# An antibody Fv against a DUF4258 domain-containing protein

The starting design was an antibody Fv, paired heavy and light variable domains, set against a largely helical surface of a DUF4258 domain-containing protein from Eubacteriales. All structures and binding outcomes here were predicted, and none was tested by experiment.

Target sequence: MGTYVANPNIKVDWTQYAEHAAERMQQRGMTQEMVNNIVKNGKVLSQNNGNKFAYITQEGVAIVSKEGKLITAWSSEDFDSSILEIISKLFGK

Starting design: VH: QVQLKQSGPGLVQPSQSLSITCTVSGFSLTSVSAHWVRQSPGKGLEWLGVIFLAGYTLYNTPFTSRLSINKDNSKSQVFFKMNSLQSNDTAIYYCARTAVPGGKPLDYWGQGTLVTVSA VL: DILLTQSPVILSVSPGERVSFSCRASQSVSNVLHWYQQRTNGSPRLLIKYATQSVSGIPSRFSGSGSGTDFTLSINSVESEDIADYYCQQSANYPRTFGAGTKLELK

Predicted complex (target, then binder):
Amino acid sequence: MGTYVANPNIKVDWTQYAEHAAERMQQRGMTQEMVNNIVKNGKVLSQNNGNKFAYITQEGVAIVSKEGKLITAWSSEDFDSSILEIISKLFGK
Amino acid sequence: QVQLKQSGPGLVQPSQSLSITCTVSGFSLTSVSAHWVRQSPGKGLEWLGVIFLAGYTLYNTPFTSRLSINKDNSKSQVFFKMNSLQSNDTAIYYCARTAVPGGKPLDYWGQGTLVTVSA
Amino acid sequence: DILLTQSPVILSVSPGERVSFSCRASQSVSNVLHWYQQRTNGSPRLLIKYATQSVSGIPSRFSGSGSGTDFTLSINSVESEDIADYYCQQSANYPRTFGAGTKLELK
Repeated sequence: MGTYVANPNIKVDWTQYAEHAAERMQQRGMTQEMVNNIVKNGKVLSQNNGNKFAYITQEGVAIVSKEGKLITAWSSEDFDSSILEIISKLFGK
Repeated sequence: QVQLKQSGPGLVQPSQSLSITCTVSGFSLTSVSAHWVRQSPGKGLEWLGVIFLAGYTLYNTPFTSRLSINKDNSKSQVFFKMNSLQSNDTAIYYCARTAVPGGKPLDYWGQGTLVTVSA
Repeated sequence: DILLTQSPVILSVSPGERVSFSCRASQSVSNVLHWYQQRTNGSPRLLIKYATQSVSGIPSRFSGSGSGTDFTLSINSVESEDIADYYCQQSANYPRTFGAGTKLELK
């Protein structure tokens, strides 16, 4: 999943988000408001040599590039055992 | 014992608003997503929307302009409001839940609220 | 939106017989398909989750099979209390969608 880092304070650039990618996000039950909150409040893992970041909360996960492009997101209804294990380590469980 | 109990509004005039309260017991609203589904002769079972743990909502596209779902976790209540009702909104309205994390089936349902929109 | 097509519209069987309900999805829903029973004047009741998984409190005569687009609910020996409507529902995508239902009646 990546290496734990301080929040890099990247704002998601919704203008770069393709319409079909927005449709798939809504099909998964993810809104822009949810993603923005995950990015603001999440614990962060650096991926791909710092080119993208995983923002993790107990409600959802968002993957964002260092340029602010949303790559993917999913809510807690889609959490698997892998992400639950990561959440346990990050949130002291 | 898990329960979802719904208020019963009855008759609604065209163009007016519908409000239904779903009061839950046996679980916390912080451990579920709450969904609303209606059932009508014309369209059968139709999913209307959901309120997630933190209060974010998602509505079925035809209802985005007139549907509002809210909740009060401390009172164990979920609130459904739909504006501008027409005769084809006559249906039985249900609240239902999914357990999170990892849950997707609607495992418990309210008793339903019959809503009739007068001509 | 994912369309769920249930067949037949009505199943008429004798008590003790095996019965099967069909649900077909317009695109793959993987295993994220659930079955509900609704008796007259009742609310839907979850019978089978994730295509094949049992639900606590549901009689063992109910079972589910399938994945992708073709799903089956089965009752291996129908009882009079099983008279109801049966619905499939997908949770692979929002909006959630339901089939139109299959009515089970006894001869």

Numbering runs sequentially along each chain and follows no antibody convention. CDR-H2 lay against target Glu33, Met34, Asn37 and Glu59. CDR-H3 covered target Ser76 to Phe79 and reached Leu84, while CDR-L3 met target Gln27 to Gly29 and Glu77. Each trial was compared with the working design, the best one up to that point.

## Contacts from CDR-H2, CDR-L3 and CDR-H3

In trial 1, if heavy leucine 53 became arginine, binding was predicted to be far poorer. Leu53 had only grazed target Glu59, and the variant could not be placed with confidence. An arginine near a glutamate looks attractive, but its long, charged side chain may not have fitted here.

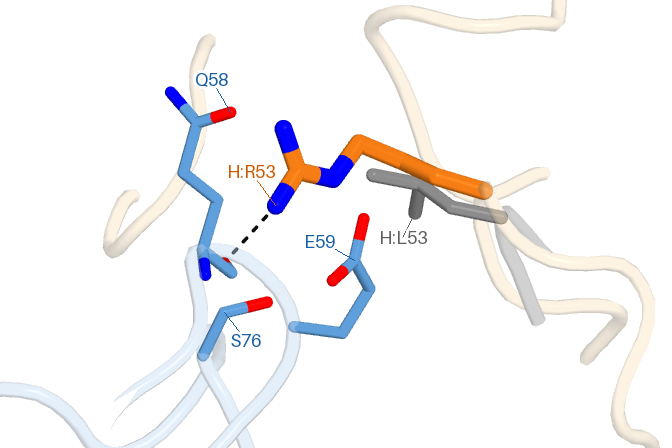
Heavy leucine 53 to arginine near target Gln58, Glu59 and Ser76, with the old side chain gray, the new one orange and target residues blue. The close-ups each come from a single predicted structure, whose polar contacts are dashed; the description keeps to bonds found in a majority of the models.

Trial 2 changed light tyrosine 94 to histidine, and the modelled interaction was severely undermined. Tyr94 had lain against target Gln27, Arg28, Gly29 and Glu77, hydrogen-bonding to Glu77 and pairing backbones with Gln27. Histidine gave no reliable pose, perhaps because its shorter side chain could not span that surface.

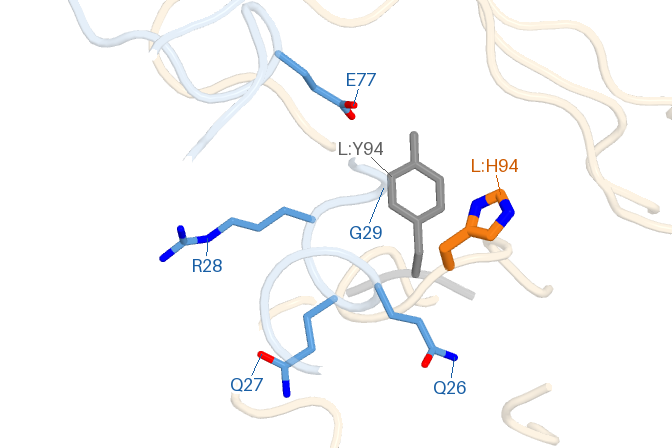
Light tyrosine 94 to histidine beside target Gln26 to Gly29 and Glu77.

Introducing heavy proline 101 to leucine in trial 3 sharply lowered the predicted affinity. Pro101 had rested on target Ser76, Phe79 and Leu84. Leucine kept only Leu84, and neighbouring heavy Val100 lost target Glu77. Proline's ring restricts the backbone, so it probably held the loop in a shape that suited this patch.

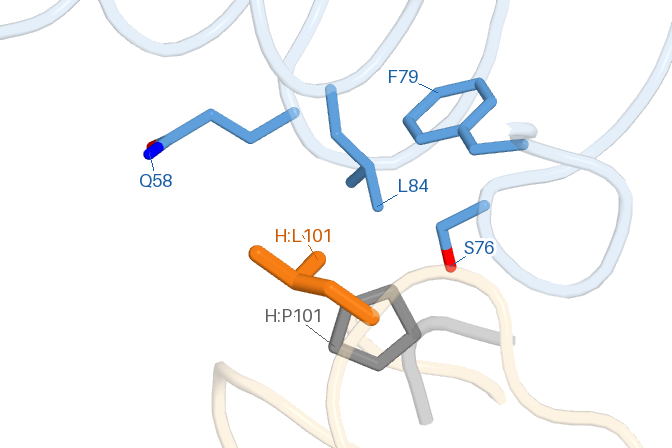
Heavy proline 101 to leucine among target Gln58, Ser76, Phe79 and Leu84.

Trial 4 introduced heavy lysine 104 to glutamine, and what came out was a steep decline in predicted binding. Lys104 had packed against target Glu77 and formed a salt bridge with Asp78. Glutamine is polar but neutral, and the lack of a dependable pose suggested that this acidic pair needed the positive charge.

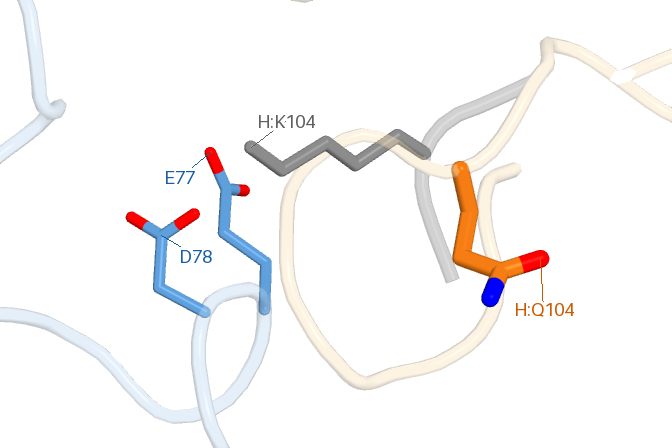
Heavy lysine 104 to glutamine near target Glu77 and Asp78, with the variant overlaid on the earlier pose.

Trial 5 combined heavy phenylalanine 52 to lysine, heavy tyrosine 56 to asparagine and light tyrosine 94 to leucine. With these made, binding was expected to be much poorer. Heavy Phe52 had touched target Met34, and heavy Tyr56 had covered Glu33, Met34 and Asn37, hydrogen-bonding to the last. With these rings and light Tyr94 gone together, no convincing complex emerged, and the trial could not apportion blame. The starting design remained the working design.

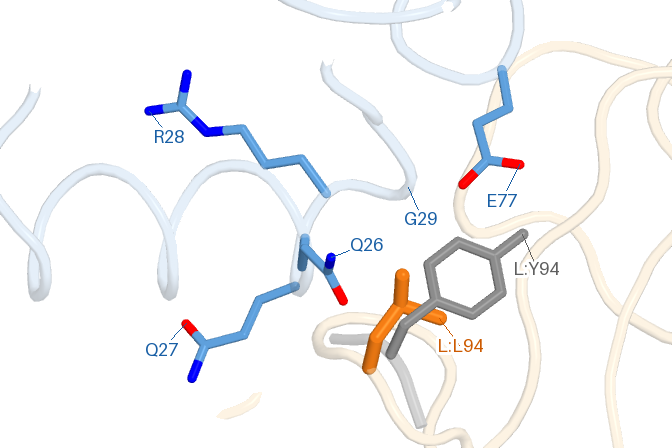
Light tyrosine 94 to leucine beside target Gln26 to Gly29 and Glu77, with the variant overlaid on the earlier pose.

## Around target Ser76, Glu77 and Met34

Due to heavy serine 33 to tyrosine in trial 6, the predicted interaction was reinforced. This CDR-H1 serine had made no lasting contact. Tyrosine reached far enough to hydrogen-bond to the backbone of target Ser76 and pack against Glu77, which likely explained the gain. Heavy Val100 also took over the packing on Ser76 from heavy Pro101. Tyr33 entered the working design.

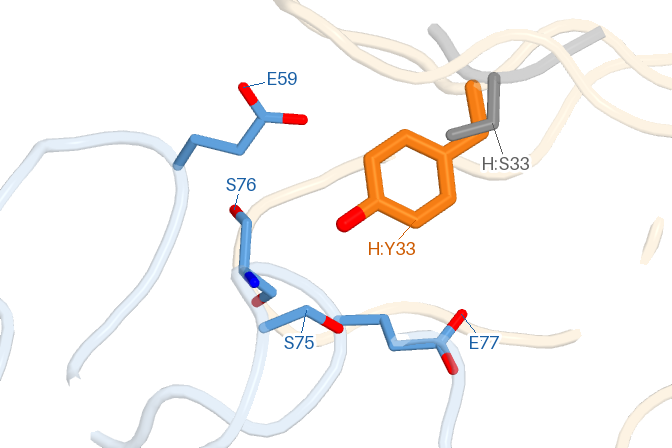
Heavy serine 33 to tyrosine near target Glu59, Ser75, Ser76 and Glu77.

In trial 7, introducing light tyrosine 94 to phenylalanine greatly reduced the computed affinity. The ring still lay along target Gln27 to Gly29 and the backbone pairing survived, but all its contact with Glu77 vanished. Heavy Tyr33 also lost its bond to the target Ser76 backbone. Phenylalanine lacks only the hydroxyl, so that group appeared to be an important tether to Glu77.

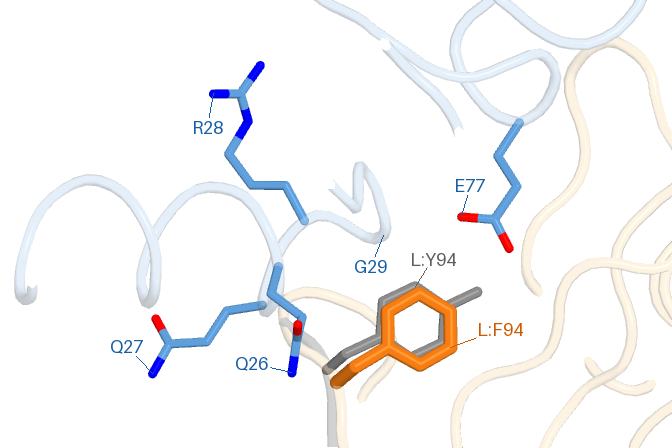
Light tyrosine 94 to phenylalanine beside target Gln26 to Gly29 and Glu77.

Trial 8 brought in heavy valine 100 to tyrosine, and the result was a decline in modelled binding. Valine had packed on target Ser76 and Glu77. Tyrosine kept Ser76 but traded Glu77 for Gln58, packing against it and hydrogen-bonding to its backbone. Heavy Pro101 lost target Phe79, and heavy Tyr33 switched from the backbone of Ser76 to its side chain. The new contacts apparently did not repay the disturbance caused by the larger ring.

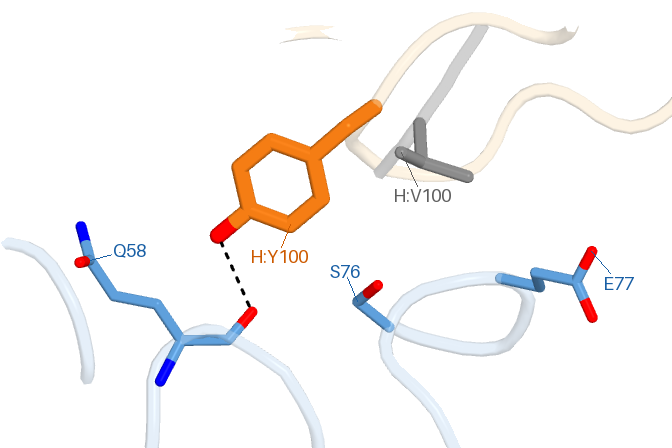
Heavy valine 100 to tyrosine near target Gln58, Ser76 and Glu77.

If heavy phenylalanine 52 became valine, as in trial 9, predicted binding was comparable. Phe52 had by then been resting on target Gly29 and Met34, whereas valine merely brushed Met34, and heavy Tyr33 lost its bond to the target Ser76 backbone. The contacts did not explain why these losses cost so little, but the ring seemed dispensable. The working design kept Phe52.

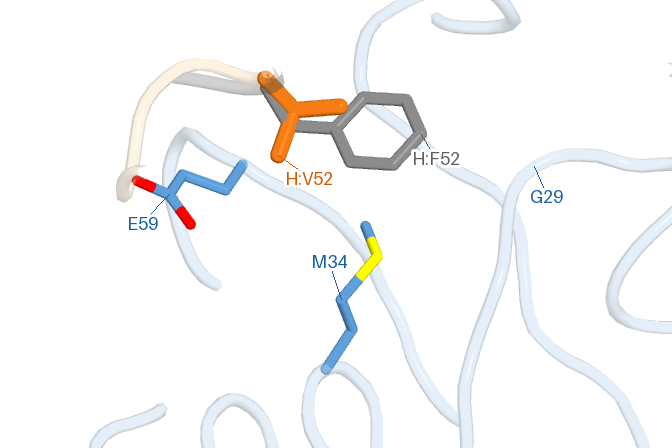
Heavy phenylalanine 52 to valine near target Gly29, Met34 and Glu59.

## CDR-L3 and target Glu77

Trial 10 made light tyrosine 94 to leucine on its own, and the computed interaction was badly weakened. Leucine offered neither a flat ring for target Gln27 to Gly29 nor a hydroxyl for Glu77, and no trustworthy pose was found. This change alone might therefore have accounted for trial 5.

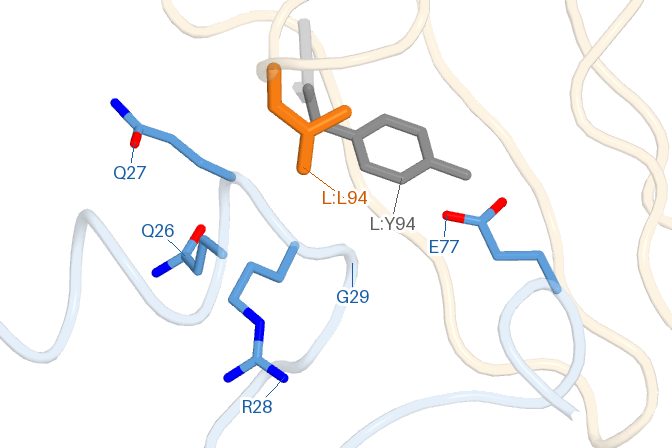
Light tyrosine 94 to leucine near target Gln26 to Gly29 and Glu77, with the variant overlaid on the earlier pose.

Introducing light arginine 96 to glycine in trial 11 lowered the expected affinity by a wide margin. The salt bridge to target Glu77 disappeared, glycine made no stable contact, and heavy Tyr33 lost its bond to the target Ser76 backbone. Glu77, surrounded by binder residues, probably needed a countercharge, although glycine may also have loosened the loop.

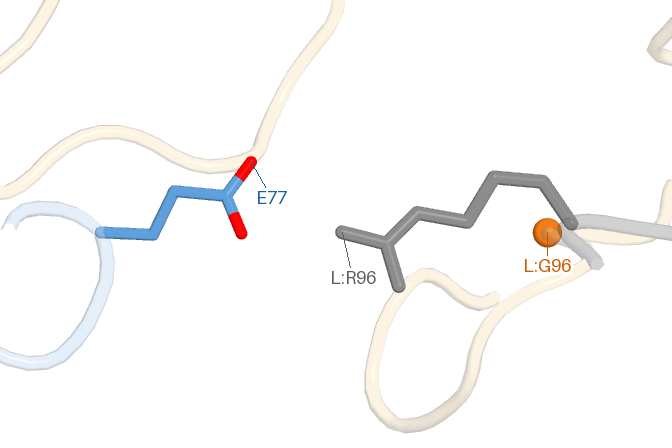
Light arginine 96 to glycine opposite target Glu77.

## CDR-H2 and its heavy-chain neighbours

Trial 12 introduced heavy phenylalanine 52 to arginine, heavy leucine 58 to tyrosine and heavy alanine 99 to asparagine, and what followed was an improvement in predicted binding. Arg52 kept the packing on target Met34 and hydrogen-bonded to the backbones of Arg28 and Gly29, as a guanidinium group is well suited to do. Heavy Tyr58 settled on target Gly29, where leucine had only skimmed Gln26. Heavy residue 99 made no persistent contact before or after, and heavy Tyr33 added a side-chain bond to target Ser76. No single change could be credited, and all three joined the working design.

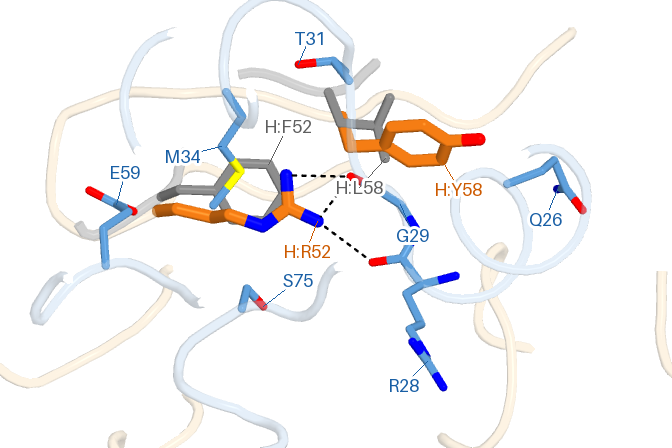
Heavy phenylalanine 52 to arginine and leucine 58 to tyrosine near target Gln26, Arg28, Gly29 and Met34.

Due to heavy tyrosine 33 to glycine in trial 13, the modelled interaction was strongly undermined. Hydrogen bonds to target Ser75 and Ser76 were lost, along with packing on Glu77, and renewed contact between heavy Pro101 and target Ser76 did not compensate. Like the original serine, glycine seemed too small to reach the target.

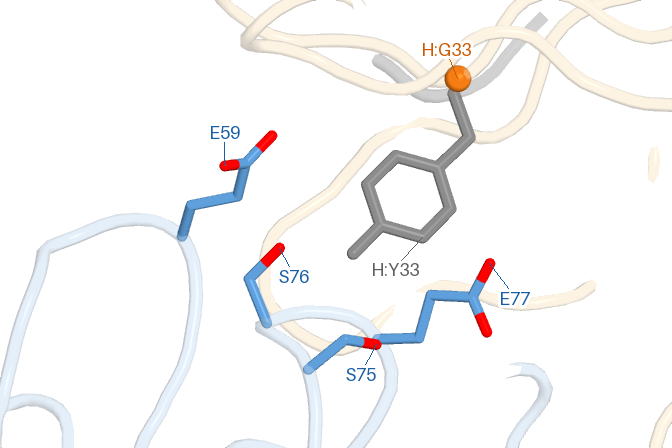
Heavy tyrosine 33 to glycine near target Glu59, Ser75, Ser76 and Glu77.

In trial 14, introducing heavy leucine 53 to valine raised the predicted affinity. Leu53 had by then been hydrogen-bonding to target Glu59 through its backbone, while valine made only glancing contact. The gains lay elsewhere: heavy Ala54 packed on target Glu59, and heavy Tyr33 bonded to the backbone of target Glu77. A compact side chain may have let its neighbours settle closer, consistent with arginine's poor showing here. Val53 was carried forward.

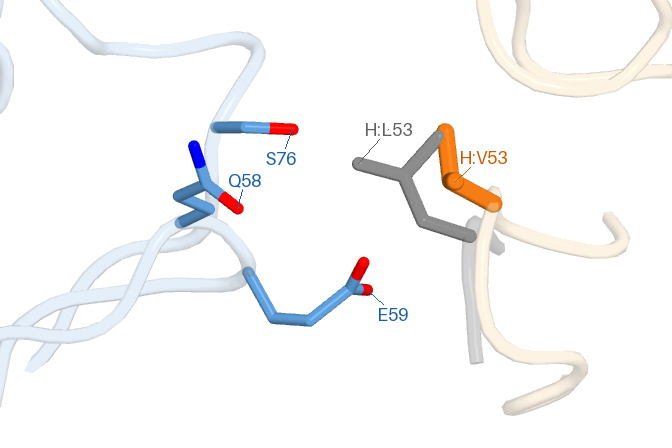
Heavy leucine 53 to valine near target Gln58, Glu59 and Ser76.

Trial 15 introduced heavy valine 53 to aspartate, heavy tyrosine 56 to leucine and heavy tyrosine 58 to methionine, and the outcome was a large drop in computed binding. Asp53 hydrogen-bonded to target Ser76 and Met58 stayed on target Gly29, but Leu56 kept only target Met34, giving up Glu33 and Asn37. The pose shifted, and heavy Tyr33, Arg52 and Ala54 lost hydrogen bonds to target Ser76, Arg28 and Glu59 respectively. Removing the Tyr56 ring and placing an acid near Glu59 were both plausible causes, but neither was isolated.

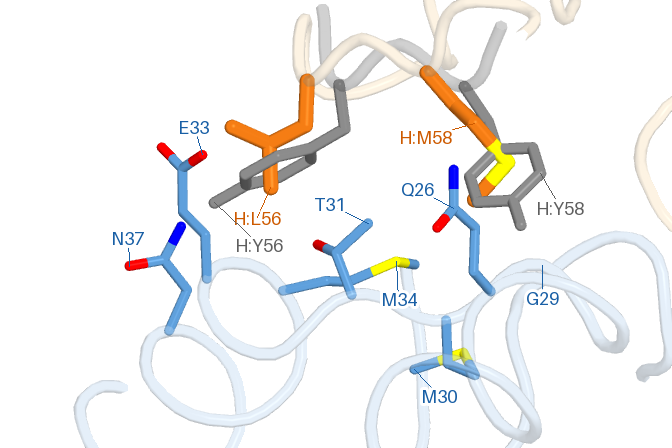
Heavy tyrosine 56 to leucine and tyrosine 58 to methionine near target Gly29, Glu33, Met34 and Asn37.

## The whole interface

The best design came from trial 14, with Tyr33, Arg52, Val53, Tyr58 and Asn99 in the heavy chain and an unchanged light chain. It was predicted to bind far better than the start, and its interface was modelled with confidence.

Final design: VH: QVQLKQSGPGLVQPSQSLSITCTVSGFSLTSVYAHWVRQSPGKGLEWLGVIRVAGYTYYNTPFTSRLSINKDNSKSQVFFKMNSLQSNDTAIYYCARTNVPGGKPLDYWGQGTLVTVSA VL: DILLTQSPVILSVSPGERVSFSCRASQSVSNVLHWYQQRTNGSPRLLIKYATQSVSGIPSRFSGSGSGTDFTLSINSVESEDIADYYCQQSANYPRTFGAGTKLELK

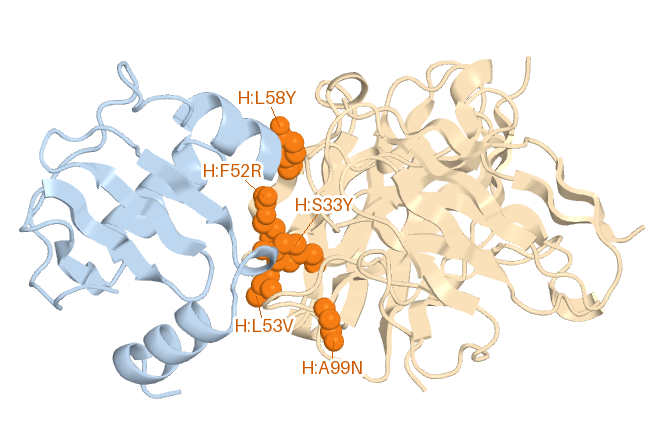
The final complex, with the target pale blue, the binder pale orange and side chains that differ from the start as orange spheres.

The predictions favored a binder built around target Ser75 to Asp78. That meant positive charges at light 96 and heavy 104 for target Glu77 and Asp78, and tyrosines at light 94 and heavy 33 to combine packing with hydrogen bonding. They also favored proline at heavy 101 against target Phe79 and Leu84, and compact valines at heavy 53 and 100. Heavy Arg52, Tyr56 and Tyr58 suited the target surface from Arg28 to Asn37, though the evidence for them came from combined changes.

The predictions argued against removing either positive charge, replacing light Tyr94 even with phenylalanine, shrinking heavy 33, swapping heavy Pro101 for leucine, or putting a long charged side chain at heavy 53 or a bulky ring at heavy 100.